# Designing a minibinder against a PKD domain-containing protein

A phenylalanine sits beside an isoleucine on a loop of the target, a PKD domain-containing protein from Candidatus Kuenenbacteria bacterium RIFCSPHIGHO2_12_FULL_42_14. Around it, the site mixes hydrophobic and charged side chains. The binder is a helical protein of 94 residues. All structures and binding effects here are computed, and only experiments could confirm them.

Target: MSDKVKFLEKPYLRLRKAEVKGNSVTIGIEKYVLYDFPLGSGKKADEDREALLHLVKDNFAILIDYWAVDWDYDGLTFKSQWQDLRGLGRKTKIVTTEKEHIYEKVGKHTIAVRVVDIFGNDATATMEVKI

Starting binder: SEEAERELRELVSRYVDRLAELSEEHKGDEDKIEEIIEELAEEFLEEAEKIPLSANRMIRIVHEVREENRGKIDESVLNGLANRMIAKLIIADN

A model of the two together, with the target as the first chain:
Amino acid sequence: MSDKVKFLEKPYLRLRKAEVKGNSVTIGIEKYVLYDFPLGSGKKADEDREALLHLVKDNFAILIDYWAVDWDYDGLTFKSQWQDLRGLGRKTKIVTTEKEHIYEKVGKHTIAVRVVDIFGNDATATMEVKI
Amino acid sequence: SEEAERELRELVSRYVDRLAELSEEHKGDEDKIEEIIEELAEEFLEEAEKIPLSANRMIRIVHEVREENRGKIDESVLNGLANRMIAKLIIADN
């Protein structure tokens, strides 16, 4: 691994195009890609890396520990107004990948989304919507 | 349950303690330390599967114990074990 460790490959986060219906907005995560699974080296590590990659190609949300939304991001401080975490039940529950919000005020809103993955990496993306 | 969560937290802490001792014994031998991490993560999974918690809750507890032990053991070594535990839990649950 590089001494820069993870400075070379940051996670990639892409949001779906927002669906606006009146004052209702639905947003979602389209892609989350982690380029480096930090599992070390060796045969067993490579086997685990391949198994996890296979699962992730089928459903990238497996990587997500939680994600959060700030529906009126001011460009300075992220305020988590809503979040979804991996389930706490008996079986593994992965996060949902979309969320609807209803705005009370018309105008332009900046939405910020933060994703934290199971290894502790995070990524943030923003978008604007007009209500 | 609170009892199952306490049991898992204690289990993770025991493996972190074992890693601290073994990594010090093999200080400077990176290949041996990687081998130890793999062995500990495999043993951890076998024990963890006996505890009635979801994989998601177990992963959260691994993160919590790692944070509690930050600074007490080499960061890359601690992260190595934690990440291998997490990967094995996800793979086993799917």
């Amino acid at each position: 691994m590089s001494d820069k460790v993870k400075f070379l490959e940051k996670p990639y986060l892409r949001l779906r195009k927002a669906e606006v219906k009146g004052n209702s907005v639905t947003i979602g995560i389209e892609k989350y890609v982690l380029y480096d699974f930090p599992l070390g080296s060796g045969k067993k590590a490579d086997e685990d890396r391949e198994a996890l990659l296979h699962l992730v190609k089928d459903n990238f949300a497996i990587l997500i520990d939680y994600w959060a939304v700030d529906w009126d991001y001011d460009g300075l401080t992220f305020k988590s107004q809503w979040q979804d975490l991996r389930g706490l039940g008996r079986k593994t529950k992965i996060v949902t990948t979309e969320k609807e919000h209803i705005y009370e005020k018309v105008g332009k809103h900046t939405i910020a989304v933060r994703v934290v993955d199971i290894f502790g990496n995070d990524a943030t993306a923003t978008m604007e919507v007009k209500i | 349950s609170e009892e199952a969560e306490r049991e898992l937290r204690e289990l993770v802490s025991r493996y972190v303690d074992r890693l601290a001792e073994l990594s010090e014994e093999h200080k400077g031998d990176e290949d041996k330390i990687e081998e130890i991490i793999e062995e500990l993560a495999e043993e951890f999974l076998e024990e963890a599967e006996k505890i009635p918690l979801s994989a998601n809750r177990m992963i959260r507890i691994v993160h919590e114990v790692r944070e509690e032990n930050r600074g007490k053991i080499d960061e890359s070594v601690l992260n190595g074990l934690a990440n291998r535990m997490i990967a094995k839990l996800i793979i086993a649950d799917n």

Each mutant adds binder swaps to the running best, initially the starting binder, and is compared with it.

## Mutant 1

Problem: What do E42R, I59T, N83D and R84D do?

Solution: The predicted effect is negative. Binder E42 (helix 2) and R84 (helix 4) form salt bridges with target K44 and D48, respectively. Reversing their charges leaves each beside a like charge, a likely cost. Binder D83 also loses the hydrogen bond to the target's P38 backbone.

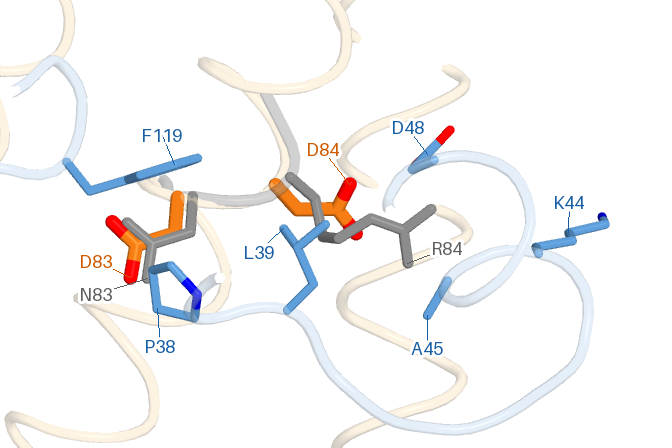
N83D and R84D near target P38, D48 and F119, with old side chains gray, new ones orange and target residues blue. Dashes in these pictures mark polar contacts in a single prediction; the description keeps to bonds found in a majority of the models.

## Mutant 2

Problem: How do E42D, R60H, H63Y and I91V fare?

Solution: Their predicted effect is negative. On helix 3, R60H trades a salt bridge with target D65 for a hydrogen bond, probably a weaker attraction. Binder D42 keeps its salt bridge, Y63 still bonds to the target's I118 backbone, and V91 shifts from target D48 toward L52.

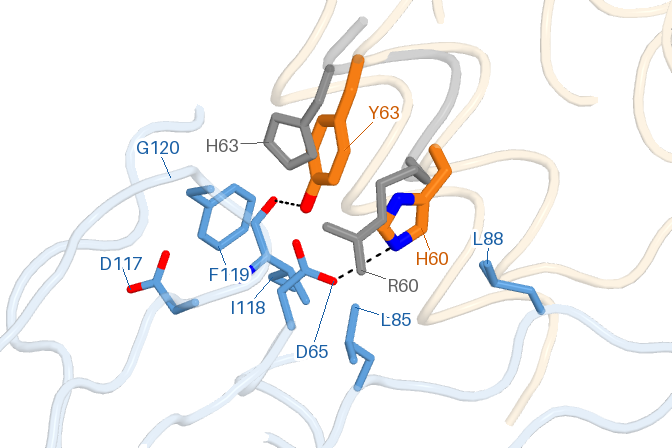
H63Y and R60H near target D65, I118 and F119.

## Mutant 3

Problem: What follows from N56D, I59M and I91L?

Solution: The predicted effect is positive, and this becomes the running best. On helix 3, D56 turns a hydrogen bond with target R86 into a salt bridge, while the longer M59 lies against target R86 and I118, which isoleucine only grazes. On helix 4, L91 adds target L52 to its contacts. Any of these may contribute.

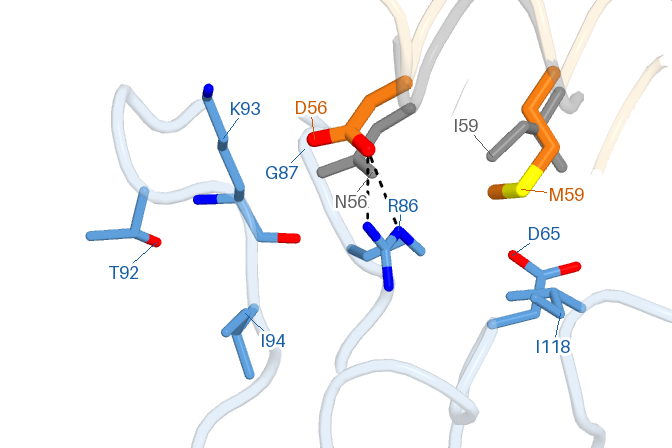
N56D and I59M near target R86 and I118.

## Mutant 4

Problem: What happens with E30D, R84K and K88D?

Solution: Together they have a negative predicted effect. Both helix 4 salt bridges to target D48 disappear. Binder K84, though still positive, bonds to the target's L39 backbone instead. Binder D88 pairs with target K44 but probably repels D48.

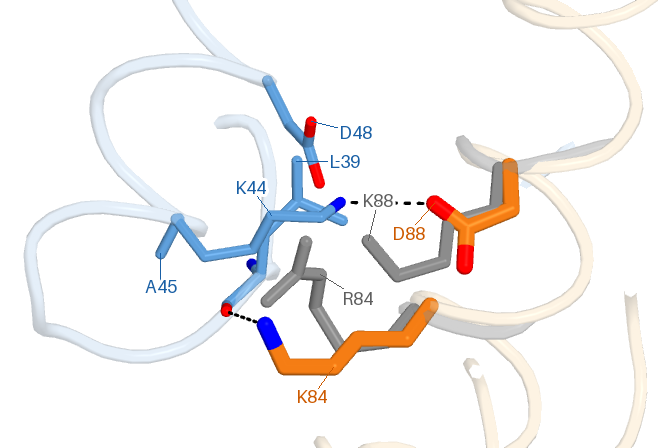
R84K and K88D near target L39, K44 and D48.

## Mutant 5

Problem: How does the binder respond to E42I, R60L and D74L?

Solution: The predicted effect comes out negative. Hydrophobic side chains at 42 and 60 cannot form the salt bridges to target K44 and D65, and they supply little packing in return. Binder position 74, in a loop, has no stable target contact either way.

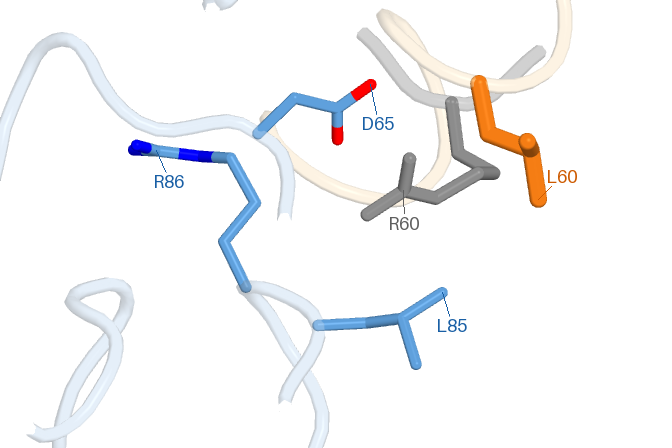
R60L near target D65, L85 and R86.

## Mutant 6

Problem: What do E38N, E42G, R84Q and L91R change?

Solution: Here the predicted effect is strongly negative. Binder G42 and Q84 lose the salt bridges to target K44 and D48. Binder R91 forms its own with D48 but gives up leucine's contact with target L52. The new charge pair apparently cannot offset these losses.

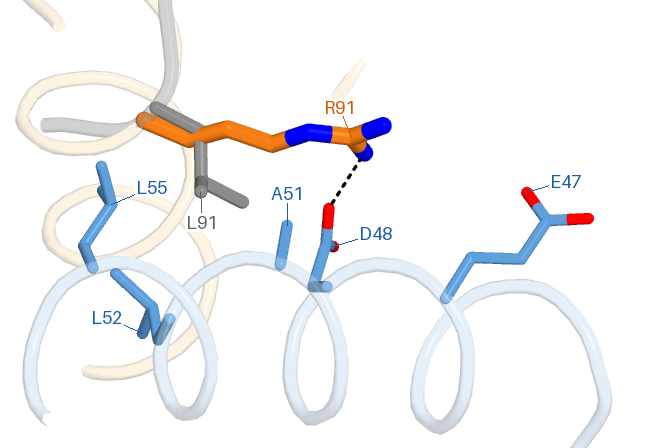
L91R near target D48, A51 and L52.

## Mutant 7

Problem: What comes of M59W, R84H and K88L?

Solution: A strongly negative effect is predicted. Binder W59 extends its packing to target D65, but neither H84 nor L88 forms a salt bridge with target D48. Leaving that acid without its positive partners is a plausible cause.

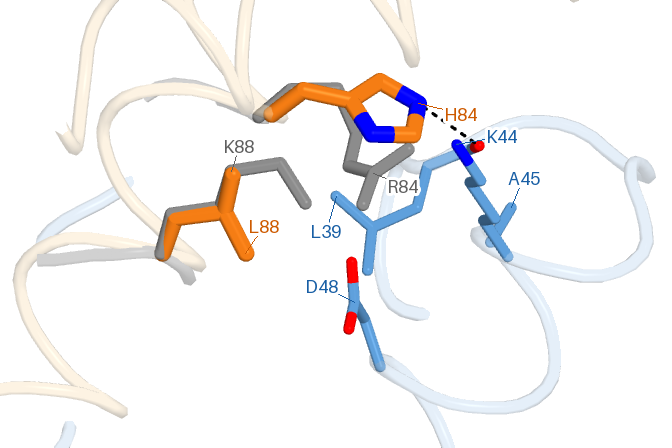
R84H and K88L near target L39, A45 and D48.

## Mutant 8

Problem: What results from R60Y, H63W and L91G?

Solution: The predicted effect is strongly negative, and the binder cannot be placed reliably. Tyrosine lacks the charge that pairs with target D65, tryptophan adds bulk near target I118, and glycine has no side chain to cover target A51 and L52. These explanations rest on the old contacts alone.

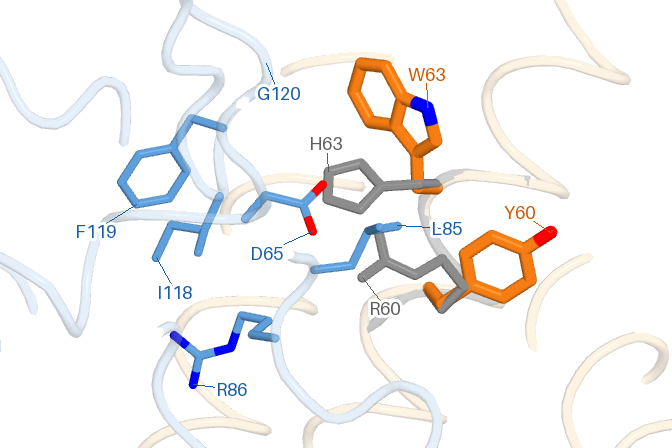
H63W and R60Y near target D65, I118 and F119, with the designs superimposed.

## Mutant 9

Problem: How do H26N, D31E, H63N and A87L perform?

Solution: A positive effect is predicted, making this the running best. On helix 4, A87 touches only target L39, whereas L87 also reaches target D48 and L52. That fuller packing is the likeliest benefit, though it is not tested alone. Binder N63 preserves the bond to the target's I118 backbone, and R66 gains one to the F119 backbone. Binder positions 26 and 31 make no lasting target contact.

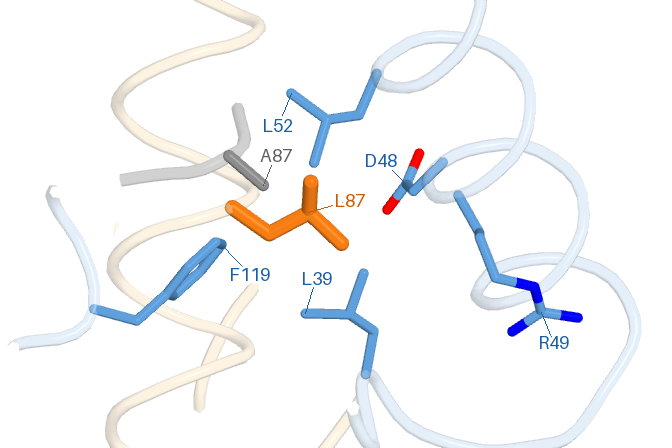
A87L near target L39, D48 and L52.

## Mutant 10

Problem: What do E42Y, E75Q and L91Y bring?

Solution: Their predicted effect is strongly negative, and the binder sits differently. None of the new residues holds a target contact. Tyrosine may be too bulky for the place binder L91 fills against target D48, A51 and L52.

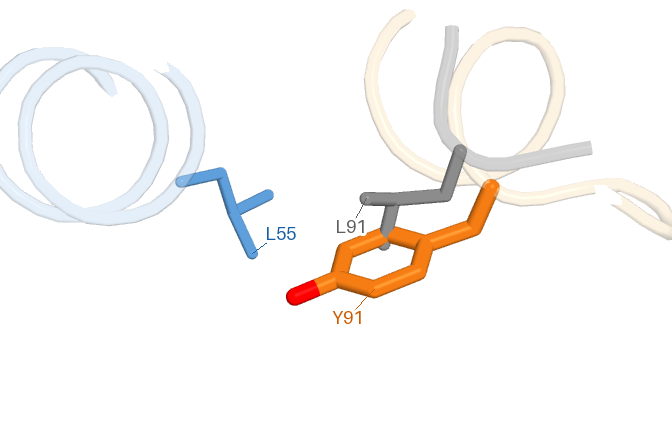
L91Y near target L55, with the designs superimposed.

## Mutant 11

Problem: What happens under N83W, L87Y, L91N and D93Y?

Solution: This set has a strongly negative predicted effect, with no dependable binding position. The swaps replace helix 4 residues that contact target F119, L39, L52 and K93. Crowding by the rings and lost leucine packing are both possible causes.

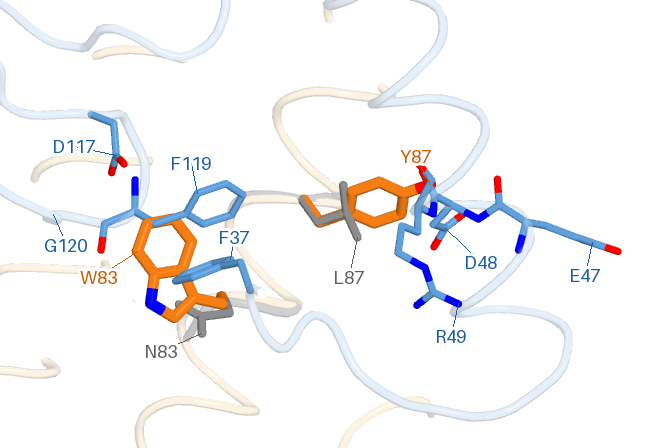
N83W and L87Y near target F37, D48 and F119, with the designs superimposed.

## Mutant 12

Problem: How do E38R, R60K and D93A play out?

Solution: For these, the predicted effect is strongly negative. Binder K60 keeps the salt bridge to target D65, but A93 loses the one to target K93, and R38 leaves target K44. Binder K88 also loses its bridge to target D48, perhaps because the added arginine disturbs the local balance of charge.

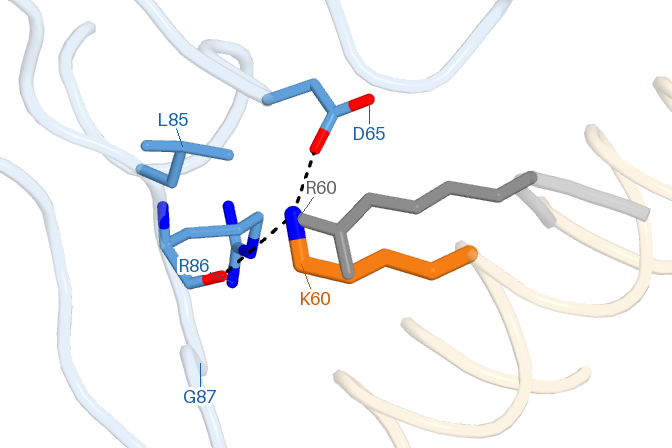
R60K near target D65 and R86.

## Mutant 13

Problem: What follows from E42D, E75I and R84Y?

Solution: The effect is predicted to be negative. Binder D42 restores a salt bridge to target K44, which E42 only brushes in the running best. However, Y84 offers target D48 a hydrogen bond in place of arginine's salt bridge, probably a poorer match for an acid.

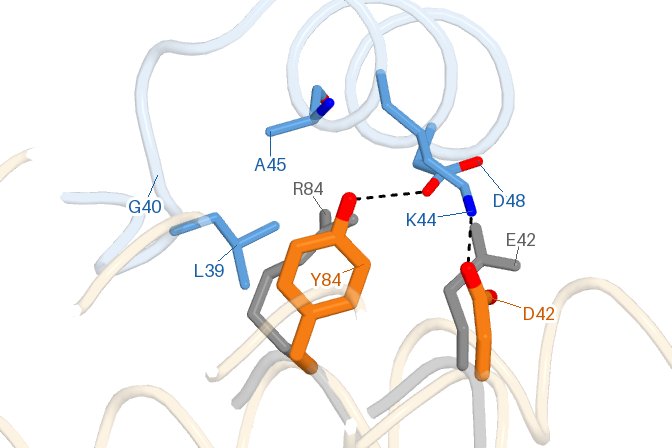
R84Y and E42D near target K44, A45 and D48.

## Mutant 14

Problem: What do D56Q, I86M and K88D do?

Solution: The predicted effect is strongly negative, with the binder in a new position. Salt bridges to target R86 and D48 vanish, and binder M86 loses isoleucine's close packing against target I118 and F119. Binder Q56 finds new partners, including target D65, but these apparently do not compensate.

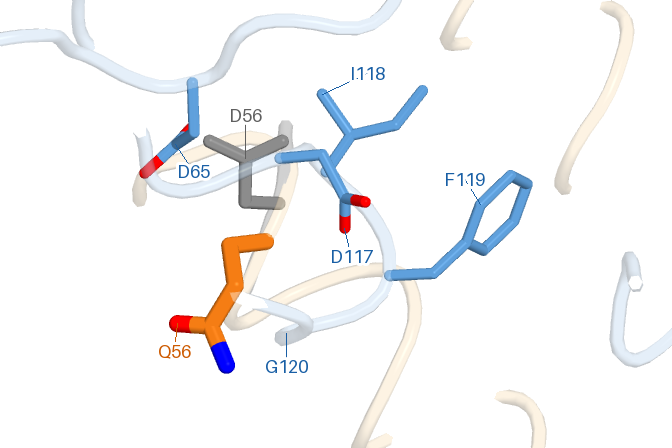
D56Q near target D65, I118 and G120, with the designs superimposed.

## Mutant 15

Problem: How do E30P, L87A, L91I and N94Q fare?

Solution: Their combined predicted effect is negative. Binder positions 87 and 91 revert to their starting residues and both lose target L52, although binder I90 now touches it. This supports a role for the leucines, but proline may also disturb helix 2.

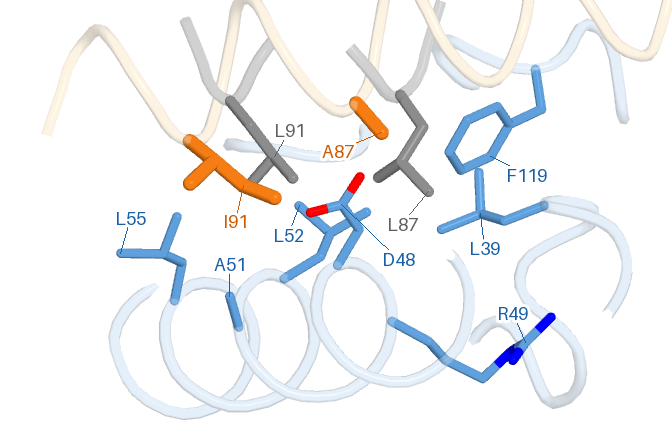
L91I and L87A near target L39, A51 and L52.

## Mutant 16

Problem: What comes of M59G, I86T and L91V?

Solution: The predicted effect is strongly negative, and no trustworthy placement emerges. Each swap shrinks or removes a hydrophobic side chain: binder M59 and I86 rest on target I118, and L91 on target A51 and L52. The remaining packing may be too sparse to hold the binder.

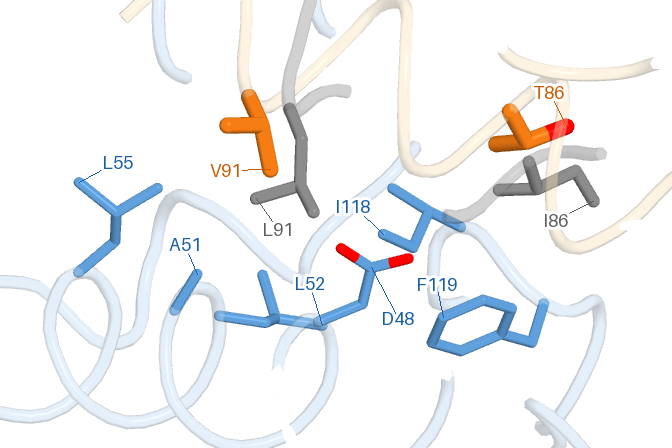
L91V and I86T near target L52, I118 and F119.

## What this target wants

The best design is mutant 9, which carries its own swaps and those of mutant 3. It is predicted to improve on the start, and its interface is modelled with confidence.

Final binder: SEEAERELRELVSRYVDRLAELSEENKGDEEKIEEIIEELAEEFLEEAEKIPLSADRMMRIVNEVREENRGKIDESVLNGLANRMILKLILADN

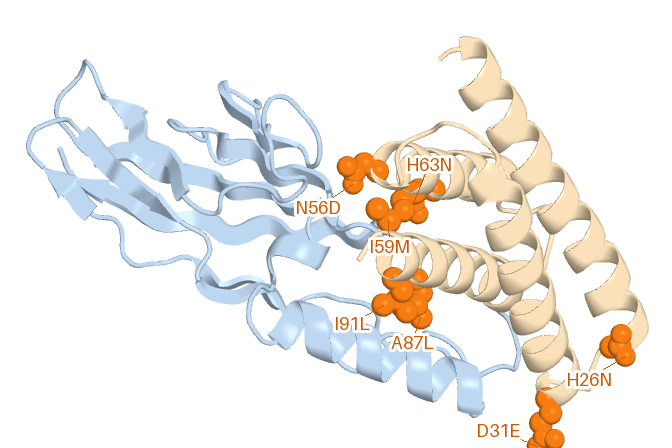
The final complex, target pale blue and binder pale orange, with side chains changed from the start as orange spheres.

The predictions favor hydrophobic packing from helices 3 and 4: leucines at binder positions 87 and 91 against target L39, A51 and L52, and binder M59, I86 and I90 around target I118. Binder N63, R66 and N83 add hydrogen bonds to the target's loop backbones.

They also favor matched charges: binder R84 and K88 for target D48, binder R60 for target D65, binder D56 for target R86, and binder D93 for target K93.

They disfavor acids at binder positions 84 and 88, losing arginine at 84, shrinking the hydrophobic side chains, and large rings on helix 4's contact face. Because every mutant combines swaps, these single-position preferences remain inferences.